# Designing a minibinder for an Rrf2 family regulator

The target is an Rrf2 family transcriptional regulator from Vagococcus lutrae.

Target sequence: MAFSTKLSVATHMLALIAIFENEEVTSEAMAASIQTNPVVVRKLLSQLNKAGLIETSRGSGKTKLARLAQDISLYNIYNAVEKKQEVFKIHQDTNPACIVGGNIQTVLNETMNDVERHVQQALATVSLQDIVADIQRIDYAKRGK

Starting binder: DEDEYTERVAEEIRPYLEEAAEEYGSGEAQIRIFAFLHEARQSGGNPRLIEILRELLEEYKKR

Computed backbone of the complex, before any changes:
């Protein structure tokens, strides 16, 4: 079972838009950077636009951030591109006559909801600007500067 | 003269971009132009070079 990469791919796309804000970054260019096909990129662009994270400039058709990068959290991106996911599937149809079998789904559902809440809270603490700044800092160091 | 140097640099990168576009598609050529733009802006932002790179970007966007 593979976990979704939609959050990381969408963050990659938004970082490109943020870093190259004076240019049009096409879906073909994004797909090349990510090494995925443009259909995947265009679907994610639609989701990001629907969530109000990007917009298309009317005159140029250029995609740009709809908010400052510091005002876009990884939680905002997660909500835009991930469906509510059951990361840990819970087995069903257990024996109700057993004290464990009759109660395990209720207990585990509550536990998993708490885990998901903590993940979402952690994502909310990281902004797109944080990601962009770290990319630029790491890249600058690699250039021996 | 910086304009002559800039035109010479542009002439050197055109075959490189065309090879990238032919082998991998226009999206790859665009990404390589973005790399040149990033480098130019960090190196003092030569306005003529940036203009040429933007013109090349528009060229590959139409493919």
């Amino acid at each position: 079972m593979a976990f979704s990469t939609k959050l990381s791919v969408a963050t990659h796309m938004l970082a490109l838009i943020a870093i190259f804000e004076n240019e049009e970054v096409t879906s073909e260019a994004m797909a090349a950077s990510i090494q995925t096909n443009p259909v995947v990129v265009r679907k994610l662009l639609s989701q990001l636009n629907k969530a109000g994270l990007i917009e298309t400039s009317r005159g140029s058709g250029k995609t740009k951030l709809a908010r400052l990068a510091q005002d876009i959290s990884l939680y905002n991106i997660y909500n835009a591109v991930e469906k509510k996911q059951e990361v840990f599937k819970i087995h069903q149809d257990t024996n109700p006559a057993c004290i464990v079998g009759g109660n395990i789904q209720t207990v585990l559902n509550e536990t998993m909801n708490d885990v998901e809440r903590h993940v979402q809270q952690a994502l909310a603490t990281v902004s797109l600007q944080d990601i962009v700044a770290d990319i630029q800092r790491i890249d600058y160091a690699k250039r021996g500067k | 003269d910086e304009d002559e140097y800039t035109e010479r640099v542009a002439e050197e990168i055109r075959p490189y971009l065309e090879e990238a576009a032919e082998e991998y598609g226009s999206g790859e050529a665009q990404i390589r132009i973005f790399a040149f733009l990033h480098e130019a802006r960090q190196s003092g932002g030569n306005p003529r070079l940036i203009e040429i790179l933007r013109e090349l970007l528009e060229e590959y966007k139409k493919r």

All structures and binding changes here are computed predictions, and none is confirmed by measurement.

## Round 1

Q: The starting binder has no reliable pose, so E39 (helix 2) and K61 (helix 3) have no known partners. Is complex formation predicted to be favoured or disfavoured by E39->K/K61->L?

A: Disfavoured. The pose stays uncertain, and neither substitution can be singled out.

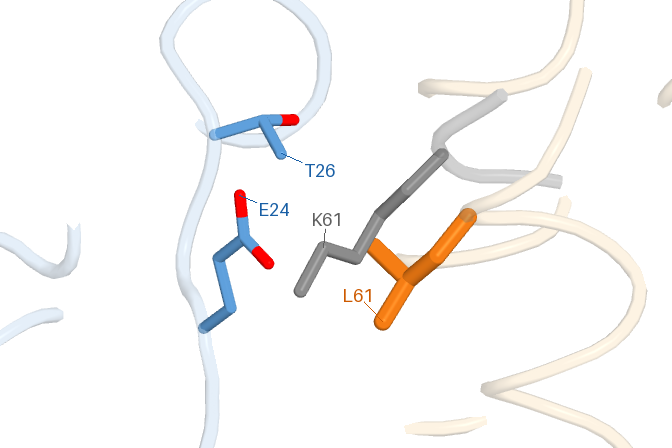
K61->L near target E24 and T26, with the old side chain gray, the new one orange and target residues blue. In every panel, a dashed line is a polar contact in that particular model; the description keeps to bonds found in a majority of the models.

## Round 2

Q: Binder R41, in helix 2, also lacks known partners. Is the R41->K variant predicted to bind worse than the starting design?

A: No, they're comparable. The positive charge remains, and no dependable pose emerges.

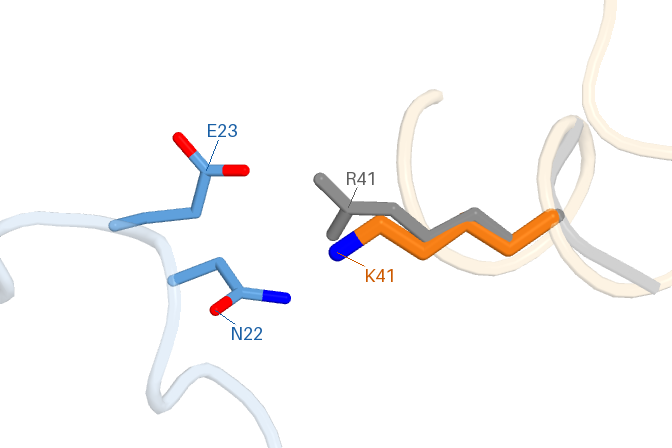
R41->K near target N22 and E23.

## Round 3

Q: Binder K61 still has no defined contacts. What does K61->I do to the modelled interaction?

A: It tightens it greatly, giving a new lead. I61 packs against E24 and T26 in a target loop. Its branched, nonpolar side chain probably suits the carbon-rich parts of these polar residues.

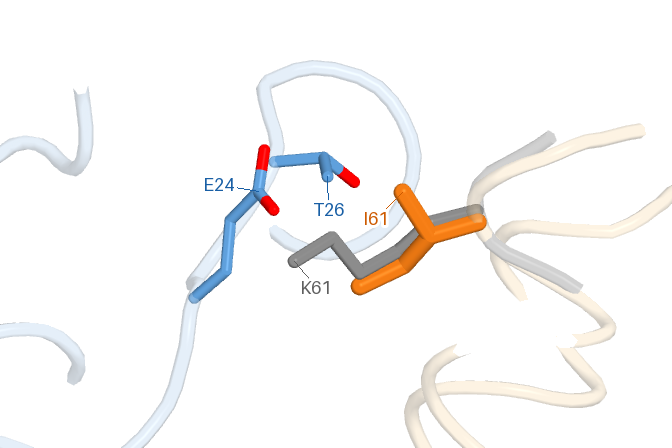
K61->I beside target E24 and T26.

## Round 4

Q: Binder F34, in helix 2, rests on target F20, E23 and V25. How does F34->L stack up against the current lead on predicted binding?

A: Ahead of it, so L34 is kept. Leucine retains the F20 and E23 contacts, and may fit the loop more comfortably than a rigid ring.

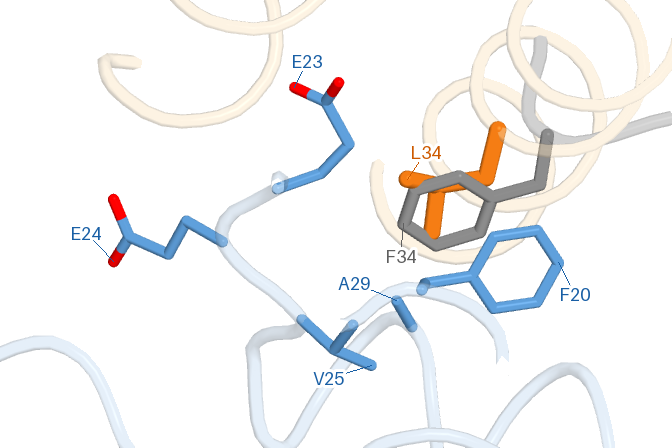
F34->L among target F20, E23, E24, V25 and A29.

## Round 5

Q: Binder Q30, in helix 2, hydrogen-bonds to target T26. Is complex formation predicted to be favoured or disfavoured by Q30->L?

A: Strongly disfavoured, and the pose becomes unreliable. Leucine cannot make that bond, which probably helps position the helix.

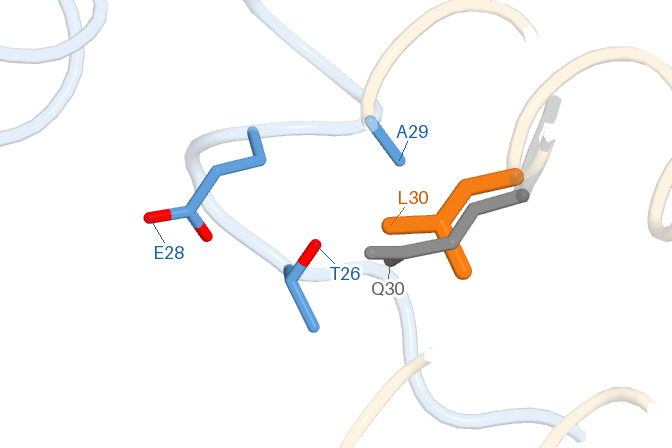
Q30->L overlaid on the earlier pose, near target T26, E28 and A29.

## Round 6

Q: Binder I31, in helix 2, lies against A29 and S33 of a target helix. Is the I31->A variant predicted to bind worse than the current lead?

A: Yes, much worse, with no trustworthy pose. Alanine is probably too short to fill the space over these small residues.

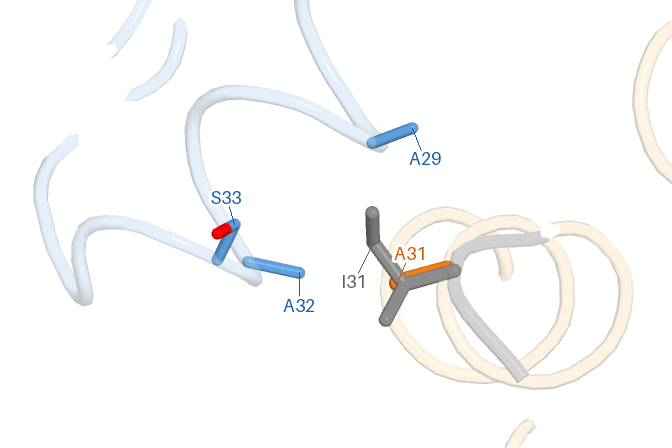
I31->A facing target A29, A32 and S33.

## Round 7

Q: Binder H38, in helix 2, leans on target F20. What does H38->Y do to the modelled interaction?

A: It tightens it, and Y38 joins the lead. The larger ring reaches target I19 as well as F20, probably covering more nonpolar surface.

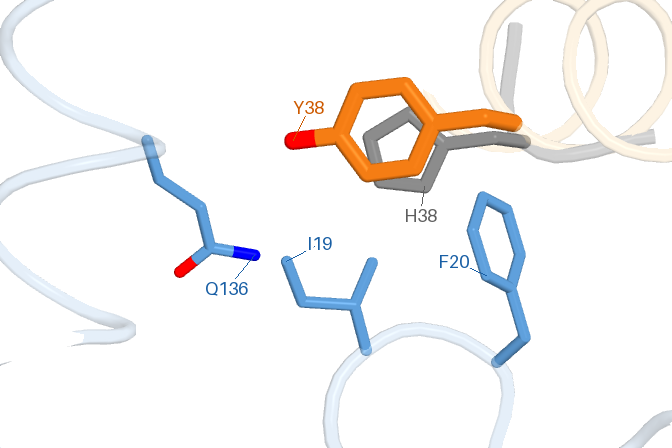
H38->Y beside target I19, F20 and Q136.

## Round 8

Q: Binder E59, in helix 3, has no lasting target contact. How does E59->D stack up against the current lead on predicted binding?

A: Roughly level, so E59 stays. Aspartate keeps the charge and likewise finds no partner.

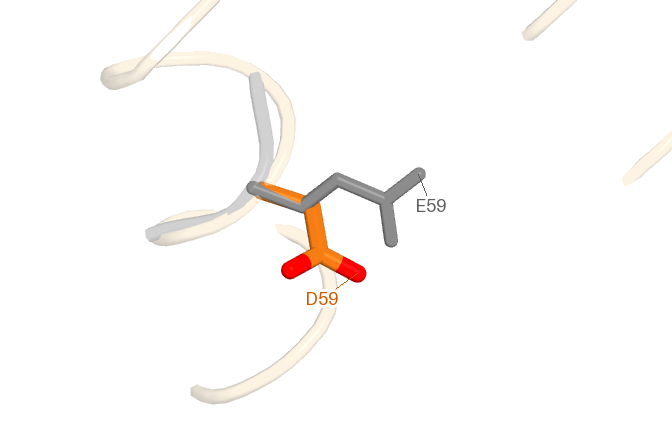
E59->D, with no target residue close enough to draw.

## Round 9

Q: In binder helix 2, E28 grazes target A32, while L34 now covers target F20, E23 and V25. Is complex formation predicted to be favoured or disfavoured by E28->Y/L34->Q?

A: Strongly disfavoured. Y28 packs on A32, and Q34 touches F20 and hydrogen-bonds to the target's E24 backbone. Binder R41 and L57 gain contacts with target N22 and E23 respectively, but binder R54 loses its hydrogen bond to the N22 backbone. A polar residue at 34 may be costly, though the two substitutions cannot be separated.

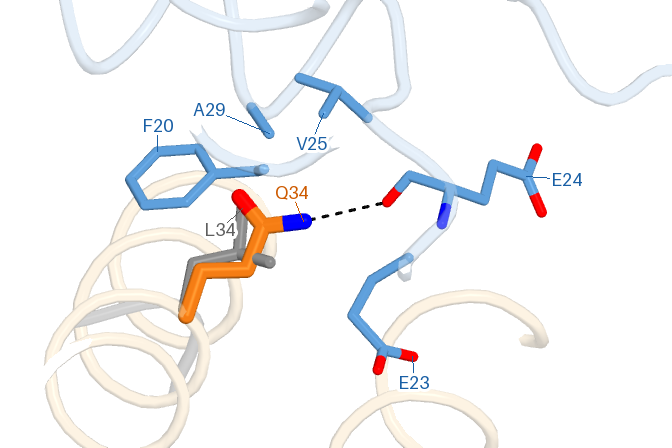
L34->Q among target F20, E23, E24, V25 and A29.

## Round 10

Q: In binder helix 2, G27 brushes target E28, A29 and A32, and L37 rests on target E23. Is the G27->I/L37->F variant predicted to bind worse than the current lead?

A: Yes, far worse, and no reliable pose remains. Both substitutions add bulk, so either could crowd the interface.

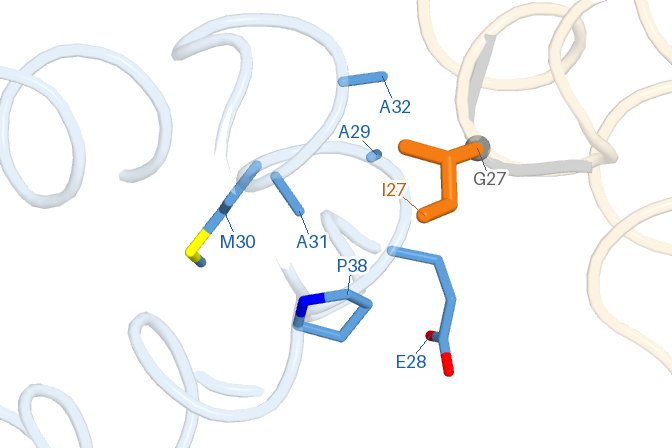
G27->I overlaid on the earlier pose, near target E28, A29, M30, A31, A32 and P38.

## Round 11

Q: Binder E39 now forms a salt bridge with target R143. What does E39->W do to the modelled interaction?

A: It loosens it. Tryptophan makes no steady contact, so the lost charge pair is the likely cost.

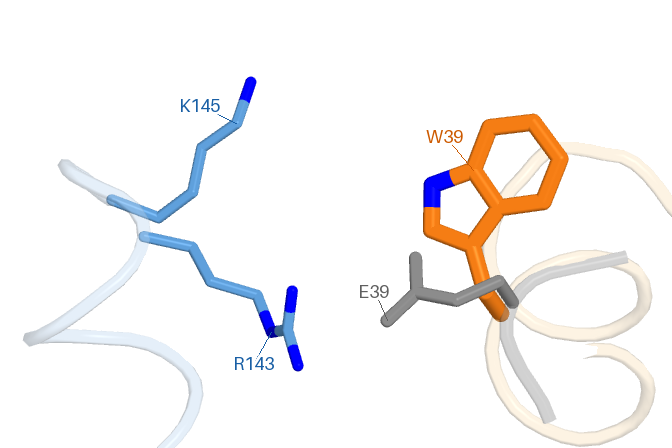
E39->W near target R143 and K145.

## Round 12

Q: Binder G27 sits just against target E28, A29 and A32. How does G27->H stack up against the current lead on predicted binding?

A: Far behind it, with an uncertain pose. The helices probably approach too closely here to admit a ring.

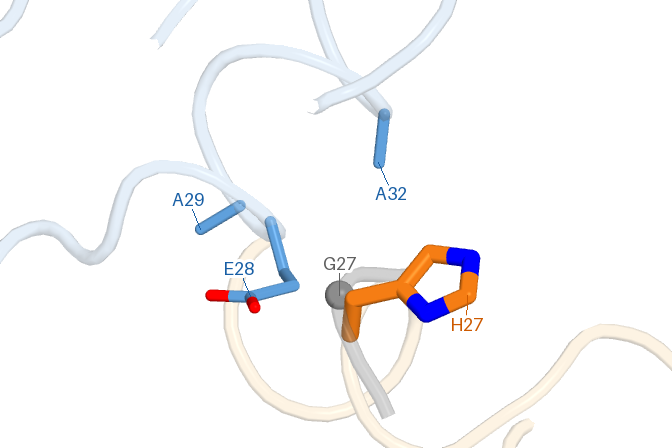
G27->H facing target E28, A29 and A32.

## Round 13

Q: Binder R41 now makes a salt bridge with target E23. Is complex formation predicted to be favoured or disfavoured by R41->Y?

A: Strongly disfavoured. Y41 finds no stable partner, the binder shifts, and its R54 loses the bond to the target's N22 backbone. The charge pair probably helps anchor the binder on this loop.

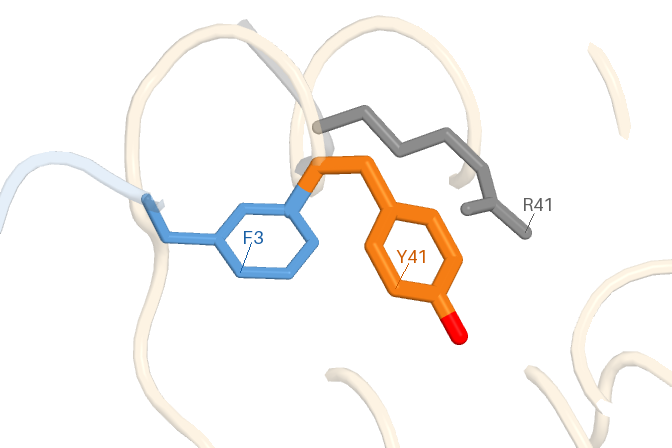
R41->Y near target F3, with the old binder overlaid on the new pose.

## Round 14

Q: Binder G27 skims target E28, A29 and A32, and binder I61 packs on target E24 and T26. Is the G27->A/I61->K variant predicted to bind worse than the current lead?

A: Yes, much worse. A27 presses on target E28, and binder Q30 loses its packing on target A29. K61 keeps both contacts and even adds a salt bridge to E24. Still, round 3 favoured isoleucine over lysine, so this reversal probably contributes.

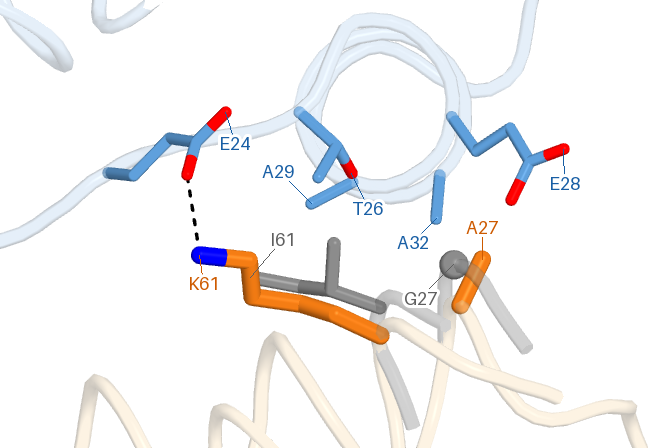
G27->A/I61->K near target E24, T26, E28, A29 and A32.

## Round 15

Q: Binder G27 lightly touches target A29, A32 and the acidic E28. What does G27->K do to the modelled interaction?

A: It loosens it greatly, leaving no dependable pose. Lysine could in principle pair with E28, but there seems to be no room for it.

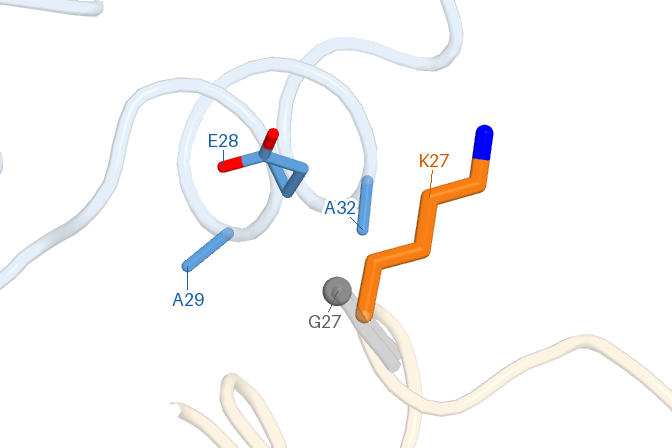
G27->K facing target E28, A29 and A32.

## Round 16

Q: Neither binder A35, in helix 2, nor G45, in the following loop, steadily touches the target. How does A35->Q/G45->A stack up against the current lead on predicted binding?

A: Ahead of it, and both are carried forward. Q35 just reaches target F20 and R143, while A45 has no lasting contact. Alanine might stiffen the loop, but the contacts explain little and neither substitution is tested alone.

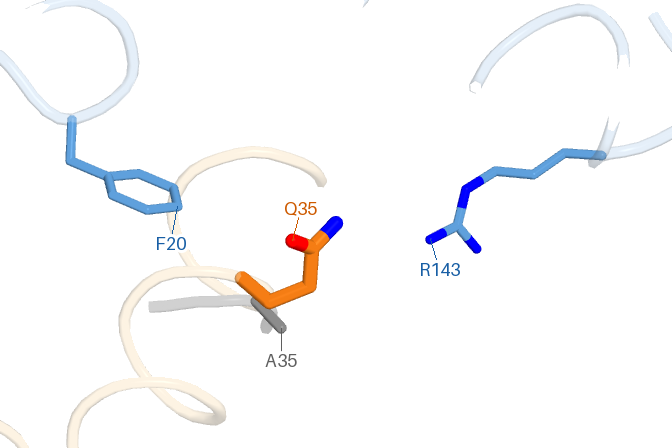
A35->Q near target F20 and R143.

## Round 17

Q: Binder G27 still grazes target E28, A29 and A32. Is complex formation predicted to be favoured or disfavoured by G27->A alone?

A: Disfavoured. A27 packs on E28, yet even a methyl group appears to hinder the helices' close approach. The loss is milder than with histidine or lysine, consistent with crowding.

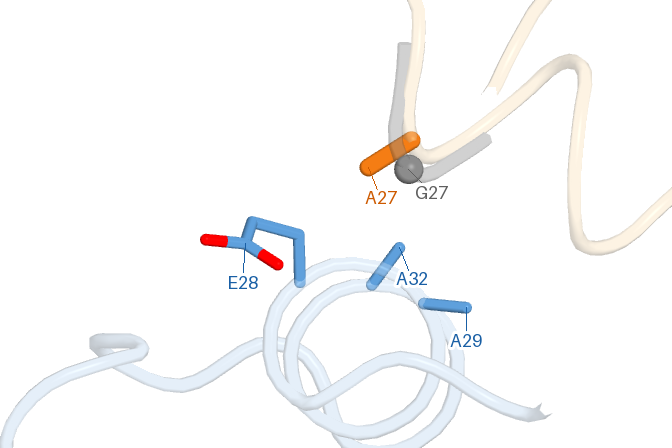
G27->A facing target E28, A29 and A32.

## Round 18

Q: Binder P47, in helix 3, makes no persistent target contact. Is the P47->E variant predicted to bind worse than the current lead?

A: No, they're comparable, and P47 stays. Glutamate also remains clear of the target, which probably explains the tolerance.

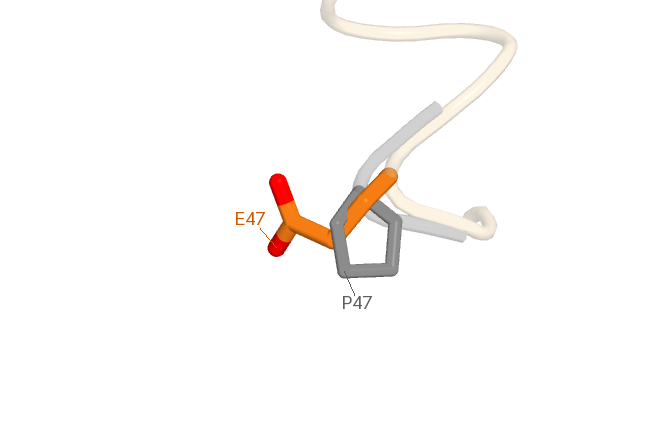
P47->E, with no target residue close enough to draw.

## What the target wants

The best design comes from round 16 and carries F34->L/A35->Q/H38->Y/G45->A/K61->I. It has a confidently modelled interface and is predicted to bind far better than the start.

Final binder: DEDEYTERVAEEIRPYLEEAAEEYGSGEAQIRILQFLYEARQSGANPRLIEILRELLEEYIKR

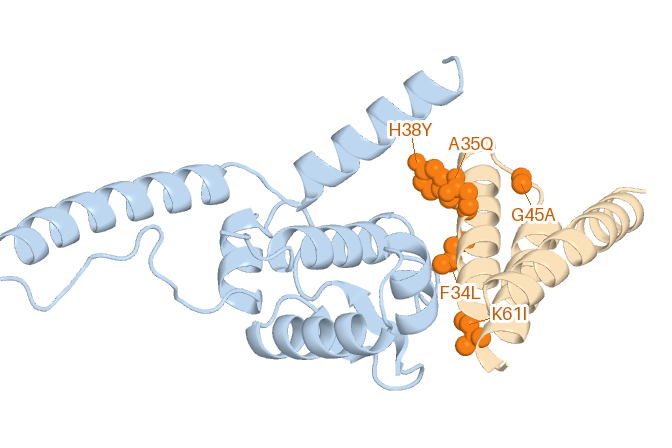
The final complex, with the target pale blue, the binder pale orange and side chains changed from the start as orange spheres.

The predictions favour a binder whose helix 2 lies across the target's F20 to T26 loop and the helix after it. Nonpolar side chains supply the packing: I31 on target A29 and S33, L34 on target F20, E23 and V25, and, from helix 3, I61 on target E24 and T26. Binder Y38 covers target I19 and F20 and, in the final model, hydrogen-bonds to target Q136.

Polar partners complete the fit. The models favour binder Q30 for target T26, an acidic E39 for target R143, and a basic R41 for target E23. Binder R54 also pairs with E23 and bonds to the N22 backbone, despite lying near the target's like-charged K62, while binder L37 packs on E23. Neither R54 nor L37 is tested alone.

The predictions argue against anything larger than glycine at binder position 27, against shrinking I31 to alanine or returning to lysine at 61, and against trading the polar partners at 30, 39 and 41 for hydrophobic or aromatic residues. Binder positions 47 and 59, away from the interface, tolerate the substitutions tried.